# Reading the interface between a nanobody and a plasmid stabilization protein

The surface covered by this nanobody lies on a plasmid stabilization protein from Methanobacteriaceae. It is mostly helical, with a short stretch of strand and a little loop, and it mixes leucines and aromatic rings with lysines and glutamates. All structures and outcomes here are computed predictions, untested by experiment.

Target sequence: MNYKLFEHDKAKKFFKKHEKNKKLLLRINKEYKNILKNPFNSAYKELNSVKCPKCHRARVGNYRIIFYISERKGFIEIIDIIPRKDDYKLF

Starting nanobody: EVQLVESGGGLVQPGRSLTLSCAASGSDFEIFAMGWYRQAPGKQRELVAAIGIQGIKYADSVKGRFTISRDNAKNSIYLQMNSLRPEDTALYYCARLPRLGYPPDYWGQGTQVTVSS

This is the structural model for those sequences.
């Protein structure tokens, strides 16, 4: 299945905050490619979270990409990109 | 290191069409945004169209007339320019961007488009 990518406002704010960190941006771009290629990879653990039921996370260094698979619409929705230290906010 | 090579420029009459092509070297082409920029004599270089994972962006002056497209298998982008006007006359550059809305980090040599009766 060919998914398209949609970024929520929190993810867009992350990129604006880190706009000068080109290495980080490229690492996130590579992970976006990996997510689009296989969003059901077992490495993308499903979160049992009230705030984001059935959300998944992908690790990029000290950050997590939080995404949702909208199978009906054919989208991967990037909900947020958060520091690893903020993982507790997902539960 | 990335090399960008444009082709397809030329002299055309107003109202006609042209297609520009840009071939990119290097790995991981599909994770970058790509764009077409143009520079007319005495003016600053301006964005014409860009395409990335997040979508497509057009300058207002070309919406409805120009179409950007991408072929990841050929590491290429294209610009279909319809209903060309004399004010579209410029040197057209292919560029690579880390992400839509960011400044380019690599440029091609440019291909000249001249629209004249």
């Amino acid at each position: 299945m060919n998914y398209k990518l949609f970024e929520h406002d929190k993810a867009k704010k992350f990129f604006k905050k880190h706009e000068k960190n080109k290495k980080l941006l490229l690492r996130i771009n590579k992970e976006y490619k990996n997510i689009l290629k296989n969003p059901f990879n077992s490495a993308y653990k499903e979160l049992n979270s009230v705030k984001c039921p059935k959300c998944h996370r992908a690790r990029v260094g000290n950050y997590r990409i939080i995404f949702y698979i909208s199978e009906r619409k054919g989208f991967i929705e990037i909900i947020d990109i958060i520091p690893r230290k903020d993982d507790y906010k997902l539960f | 290191e990335v090399q960008l090579v444009e082709s397809g420029g030329g002299l055309v009459q107003p109202g006609r069409s042209l297609t520009l092509s840009c071939a990119a070297s290097g790995s991981d082409f599909e994770i970058f945004a790509m764009g077409w920029y143009r520079q007319a004599p005495g003016k600053q270089r301006e964005l014409v169209a860009a395409i990335g994972i997040q979508g497509i962006k057009y300058a207002d002056s070309v919406k409805g007339r120009f179409t950007i497209s991408r072929d990841n298998a050929k590491n290429s982008i294209y610009l279909q320019m319809n209903s060309l006007r004399p004010e579209d006359t410029a040197l057209y550059y292919c560029a690579r961007l880390p992400r839509l809305g960011y400044p380019p980090d690599y440029w091609g040599q440019g291909t000249q488009v001249t629209v004249s009766s």

Residues are numbered sequentially along each chain, without an antibody numbering scheme. At the start, the binder's CDR1 loop lies against target helix residues L26, N29, K30 and K33. CDR2 touches the target's strand at L5, and CDR3 reaches target E7, F15, E19, L25 and N29. Each trial mutates the parent sequence, meaning the best design so far, and is compared with it.

## The binder's loops and the helical face

Trial 1 changes K to N at position 57 in CDR2, and the variant is predicted to bind about as well as the parent sequence. Neither side chain holds a lasting contact with the target. A salt bridge between binder D28 and target K30 disappears at no evident cost. The mutation is not kept.

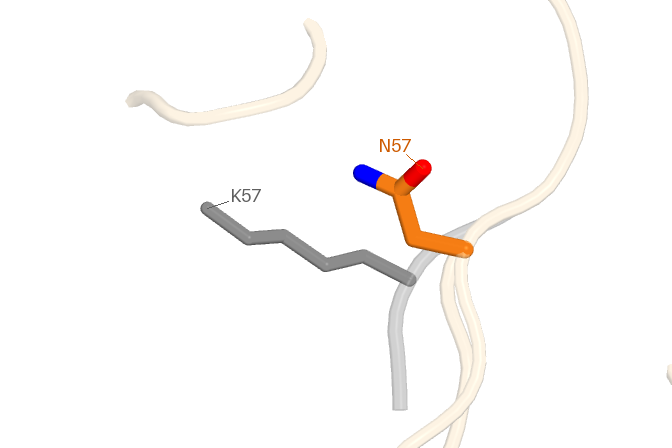
K to N at position 57, with the old side chain gray and the new one orange; target residues, blue in other close-ups, are too distant to appear. Here and below, any dashes link polar atoms that lie close in one sampled model; the text goes by what most predictions agree on, which may be fewer bonds.

Trial 2 combines E to T at position 30 with Y to K at position 102, and for predicted binding the pair is very harmful. In the parent sequence, binder E30 forms a salt bridge with target K33, while binder Y102 lies against target E19 and L25 and hydrogen-bonds to the backbone of F15. The variant cannot be placed reliably on the target, so its contacts are unknown and neither mutation can be singled out.

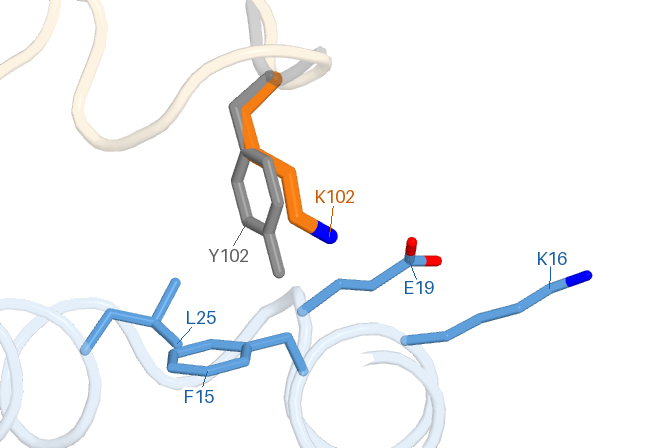
Y to K at position 102, with the variant overlaid on the earlier pose, near target F15, K16, E19 and L25.

Trial 3 changes P to I at position 98 in CDR3, and the variant behaves in the model as a greatly improved binder. The backbone hydrogen bond to target N29 remains, and isoleucine adds contact with target K22 and L26. A branched hydrocarbon plausibly suits this spot because both leucine and the stem of lysine offer nonpolar surface to bury. This variant becomes the parent sequence.

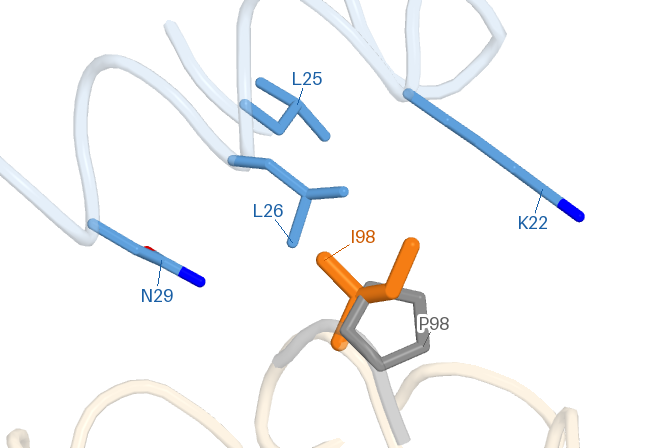
P to I at position 98, beside target K22, L25, L26 and N29.

Trial 4 changes R to V at position 99 in CDR3, and the computed verdict is detrimental. Arginine forms a salt bridge with target E7 and rests against F15. Valine touches target F15 and L25 but has no charge to offer E7. The lost bridge is the likely cost, despite a new hydrogen bond from binder Q54 to target N29.

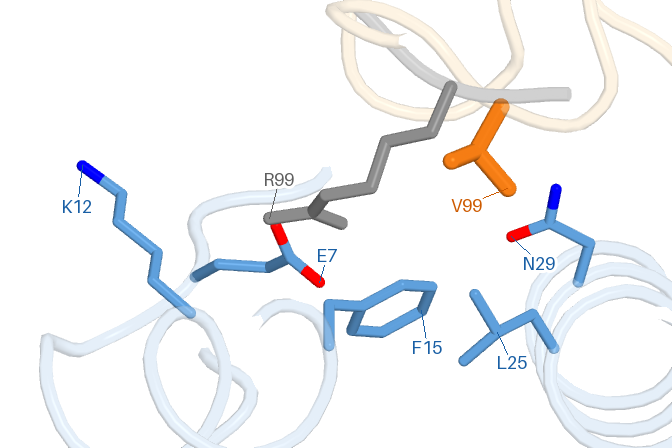
R to V at position 99, with target E7, F15, L25 and N29.

Trial 5 examines I to V at position 31 in CDR1, and the predicted result is parity with the parent sequence. Both residues touch target K30 and hydrogen-bond through their backbone to target N29, which valine also leans on. Losing one carbon seems tolerable here, but the parent sequence keeps isoleucine.

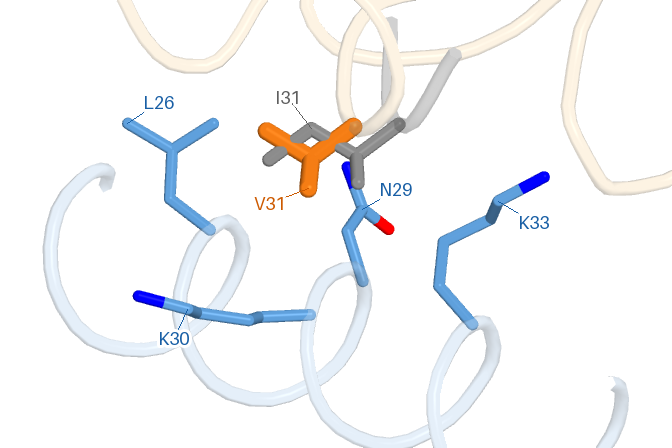
I to V at position 31, facing target L26, N29, K30 and K33.

Trial 6 changes R to Y at position 99, and according to the prediction, the variant binds worse. Tyrosine contacts target E7 and F15 and donates a hydrogen bond to E7, while binder Y102 loses touch with target L25. A neutral hydrogen bond appears to be an incomplete substitute for arginine's charge pairing.

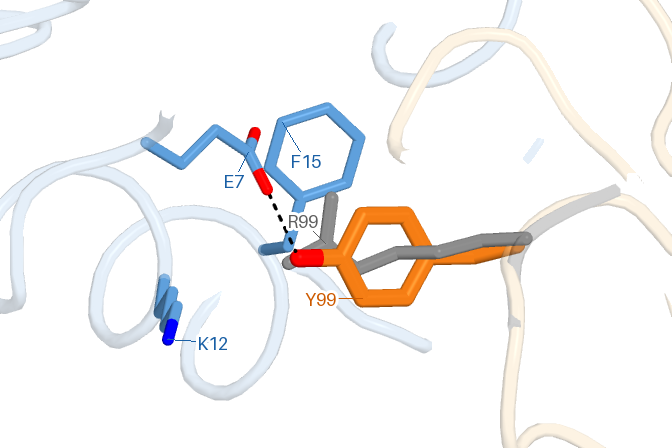
R to Y at position 99, near target E7, K12 and F15.

Trial 7 pairs K to Y at position 57 with R to F at position 99, and the variant is expected to bind worse. Position 57 still makes no stable contact. Phenylalanine meets target F15, E19 and L25 but gives up the E7 salt bridge. Binder Y102 also leaves target L25 and moves its hydrogen bond from the backbone of F15 to that of E19. These changes point toward position 99, although this trial cannot separate the mutations.

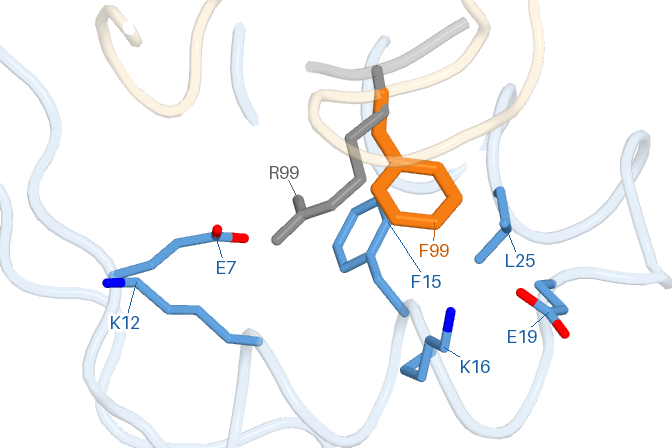
R to F at position 99, among target E7, F15, E19 and L25.

## Where CDR1 and CDR3 share the helix

Trial 8 combines I to G at position 31 with I to V at position 98, and for modelled binding the combination is very harmful. Both backbone hydrogen bonds to target N29 survive, but glycine loses target K30, and valine touches K22 and L25 instead of K22 and L26. A new salt bridge from binder D105 to target K22 does not compensate. Reduced packing and a more flexible CDR1 may both contribute.

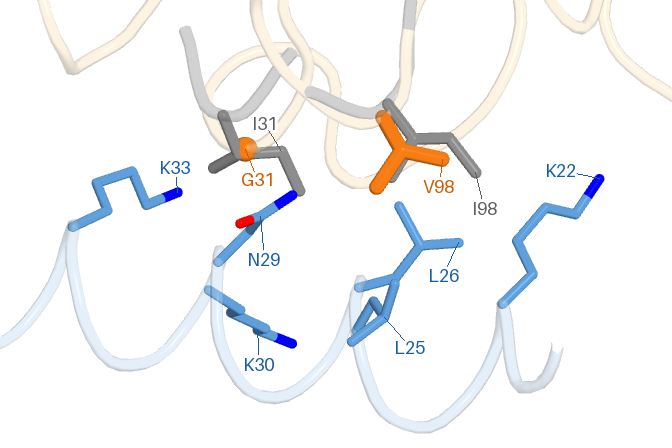
I to G at position 31 and I to V at position 98, along target K22, L25, L26, N29 and K30.

Trial 9 changes D to R at position 28 and I to L at position 98, and the variant behaves in the model as the parent sequence's equal. Position 28 in CDR1 is peripheral, grazing target K30 before and L26 after. Leucine keeps isoleucine's contacts and adds target L25, while binder E30 loses its salt bridge to target K33. Leucine looks acceptable, though opposing effects could cancel. Neither mutation is kept.

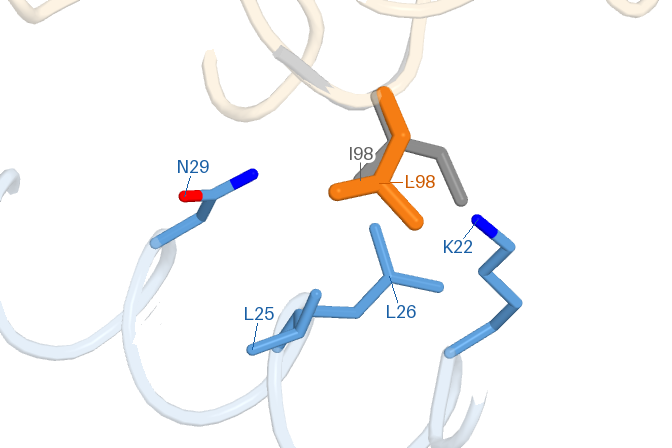
I to L at position 98, beside target K22, L25, L26 and N29.

Trial 10 changes Y to K at position 102 alone, and the computed verdict is inconsequential. This CDR3 residue trades its packing and its hydrogen bond to the target's F15 backbone for a salt bridge with target E19, apparently an even exchange. Tyrosine stays. The result suggests that the large loss in trial 2 involves threonine at position 30, either alone or together with this lysine.

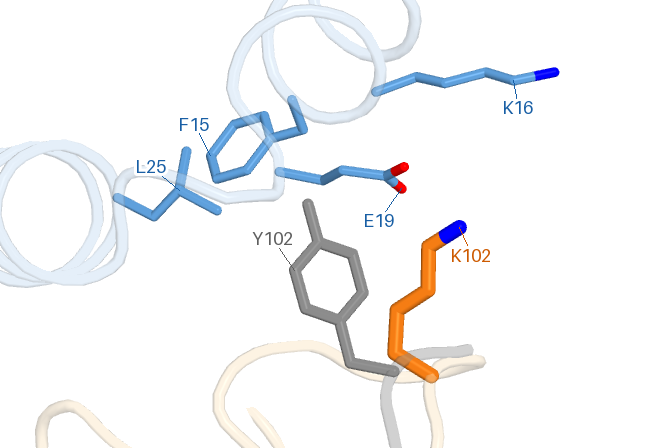
Y to K at position 102, near target F15, K16, E19 and L25.

Trial 11 examines F to I at position 32 with I to F at position 53, and the result is a large predicted loss. In CDR1, binder F32 sits against target L26, which isoleucine only brushes. In CDR2, the new phenylalanine extends contact from target Y32 to K33 and L36. Binder D105 gains a salt bridge and packing with target K22, but binder E30 and Y102 stop packing against target K33 and L25, respectively. Either the missing ring or the added bulk could be responsible.

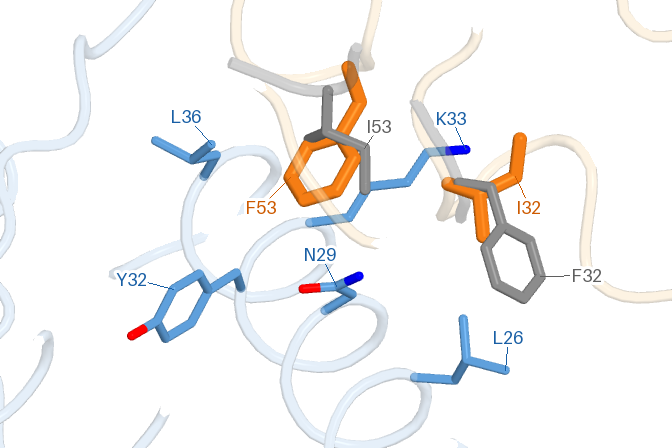
F to I at position 32 and I to F at position 53, with the old binder overlaid on the new pose, near target L26, Y32, K33 and L36.

## Around the target's strand

Trial 12 changes R to G at position 99, and according to the prediction, the variant binds far worse. With no side chain, the position loses both the salt bridge to target E7 and the contact with F15, and nothing replaces them. Glycine may also loosen CDR3.

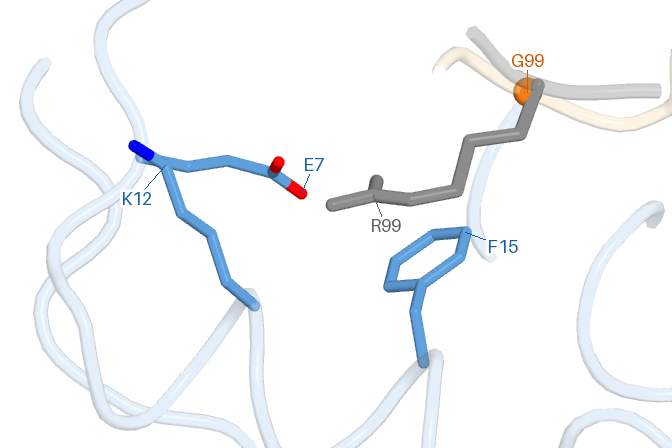
R to G at position 99, near target E7, K12 and F15.

Trial 13 changes Q to Y at position 54 in CDR2, and the variant is predicted to bind worse. Glutamine only skims target L5, E7 and Y32, whereas tyrosine settles against L5 and Y32 and hydrogen-bonds to E7. However, binder I53 loses target Y32, and binder E30 loses its bridge to target K33. The large ring may gain its local contacts by shifting the rest of the binder.

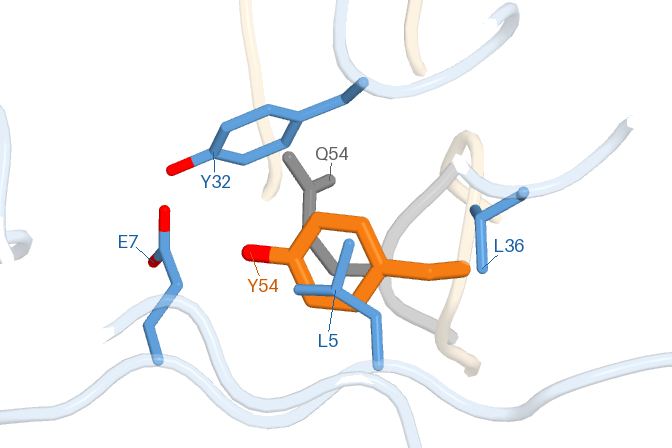
Q to Y at position 54, with the old binder overlaid on the new pose, near target L5, E7, Y32 and L36.

Trial 14 changes R to F at position 99 alone, and for predicted binding the mutation is very harmful. The ring touches target F15 and L25, but the E7 bridge is gone, and binder Y102 loses its hold on both F15 and L25. Every replacement tried here removes the positive charge and fares worse, which supports a role for the bridge. The contacts do not clearly explain why the loss in trial 7 is milder.

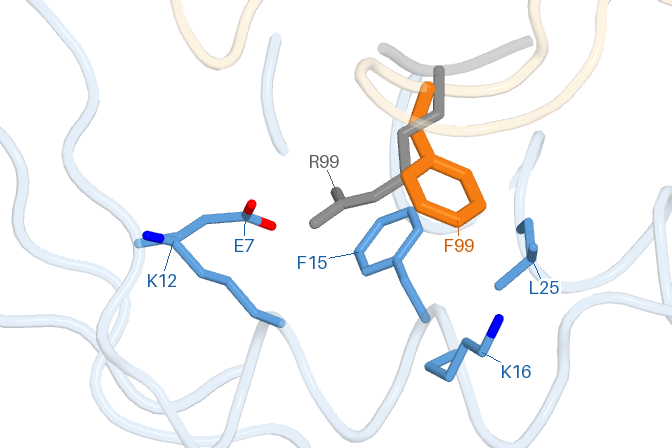
R to F at position 99, with target E7, K12, F15, K16 and L25.

## CDR1, CDR2 and their neighbours across helix and strand

Trial 15 changes E to D at position 30, and the variant behaves in the model as an improved binder. Aspartate keeps both the packing and the salt bridge with target K33, using a side chain one carbon shorter. Elsewhere, binder Q54 gains a hydrogen bond to target E7. The shorter acid may let the binder sit more favorably, though its own contacts do not explain the gain. The mutation joins the parent sequence.

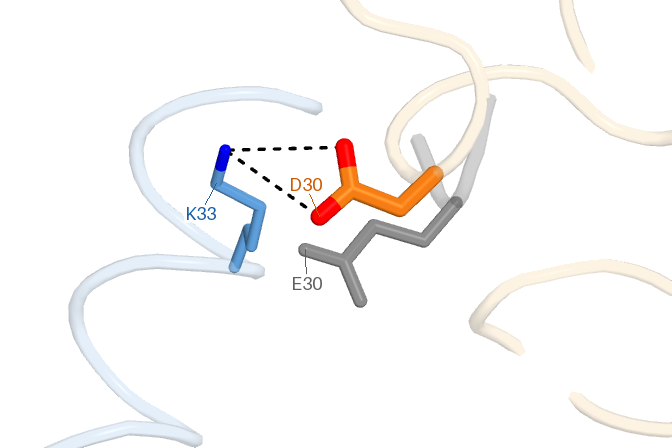
E to D at position 30, beside target K33.

Trial 16 combines Q to V at position 54 with Y to F at position 102, and the computed verdict is beneficial. Valine gives up the hydrogen bond to target E7 but nestles against L5, E7 and Y32, while binder I53 leaves target L5. Phenylalanine stays on target E19 and L25 and, lacking a hydroxyl, drops the hydrogen bond to the F15 backbone. A compact nonpolar residue may suit the strand, but the credit belongs to the pair. Both mutations are carried forward.

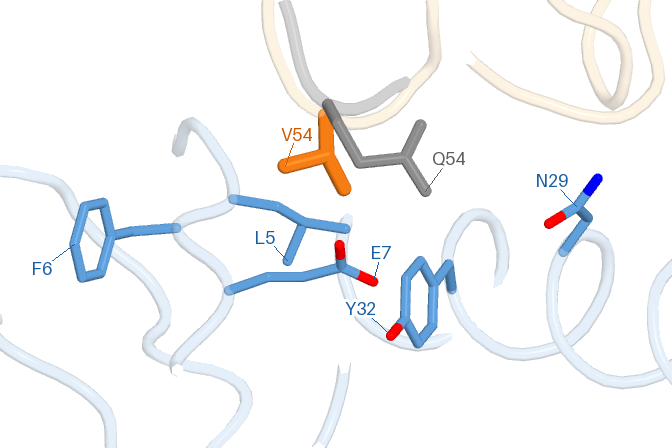
Q to V at position 54, among target L5, F6, E7, N29 and Y32.

Trial 17 examines F to V at position 32, and the predicted result is a loss relative to the parent sequence. Valine scarcely reaches target L26 and N29, and binder I53 loses contact with target Y32 and K33. Salt bridges appear from binder D30 to target K33, a pair that only packs in the current parent sequence, and from binder D105 to target K22. They seem unable to replace the ring's contact with L26, consistent with trial 11.

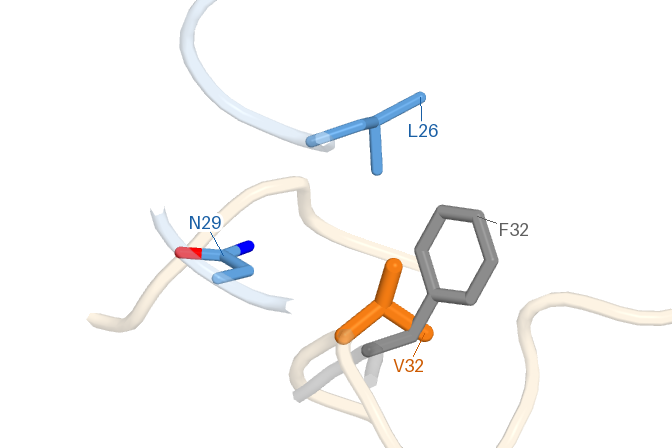
F to V at position 32, facing target L26 and N29.

Trial 18 changes D to F at position 30 and I to S at position 31, and according to the prediction, the variant binds far worse. Phenylalanine still lies against target K33 but cannot complement its charge. Serine keeps the backbone hydrogen bond to target N29 but loses K30, as glycine does in trial 8. Either change could account for the loss.

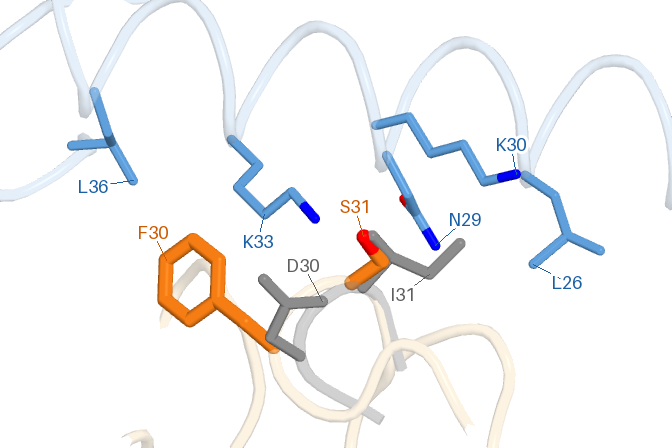
D to F at position 30 and I to S at position 31, near target N29, K30 and K33.

## The whole interface

The best design comes from trial 16. It carries E to D at position 30, Q to V at position 54, P to I at position 98 and Y to F at position 102. Its interface is modelled with confidence, and it is predicted to bind far better than the start.

Final nanobody: EVQLVESGGGLVQPGRSLTLSCAASGSDFDIFAMGWYRQAPGKQRELVAAIGIVGIKYADSVKGRFTISRDNAKNSIYLQMNSLRPEDTALYYCARLIRLGFPPDYWGQGTQVTVSS

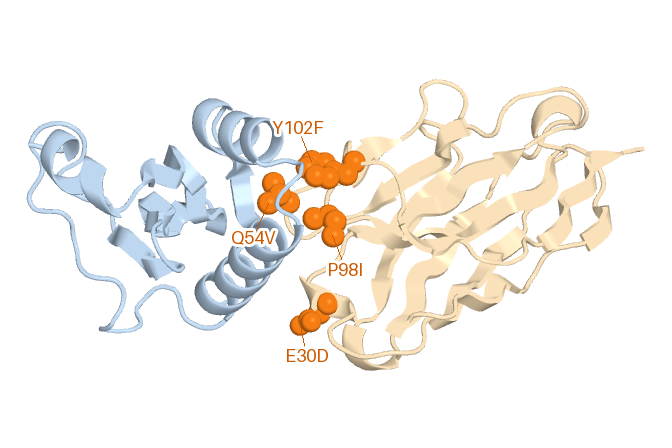
The final complex, with the target pale blue, the binder pale orange and the side chains that differ from the start as orange spheres.

In CDR3, the predictions favor a large aliphatic residue at position 98, isoleucine or possibly leucine, covering target K22, L25 and L26. Beside it, they favor arginine at position 99 to pair with target E7 and rest on F15. Position 102 is more permissive, accepting an aromatic ring or a lysine near target E19.

In CDR1, they favor aspartate at position 30 beside target K33, isoleucine or valine at position 31 against target K30, and phenylalanine at position 32 on target L26. The backbones of binder positions 31 and 98 both hydrogen-bond to target N29. In CDR2, the best design places compact hydrophobic residues at positions 53 and 54 around target Y32 and the strand.

The predictions argue against replacing binder R99, shrinking binder F32 or putting tyrosine at position 54. Glycine or serine at position 31 and an uncharged residue at position 30 also look risky, though that evidence comes only from paired mutations. Extra contacts at one position are a poor guide when they cost the binder contacts elsewhere.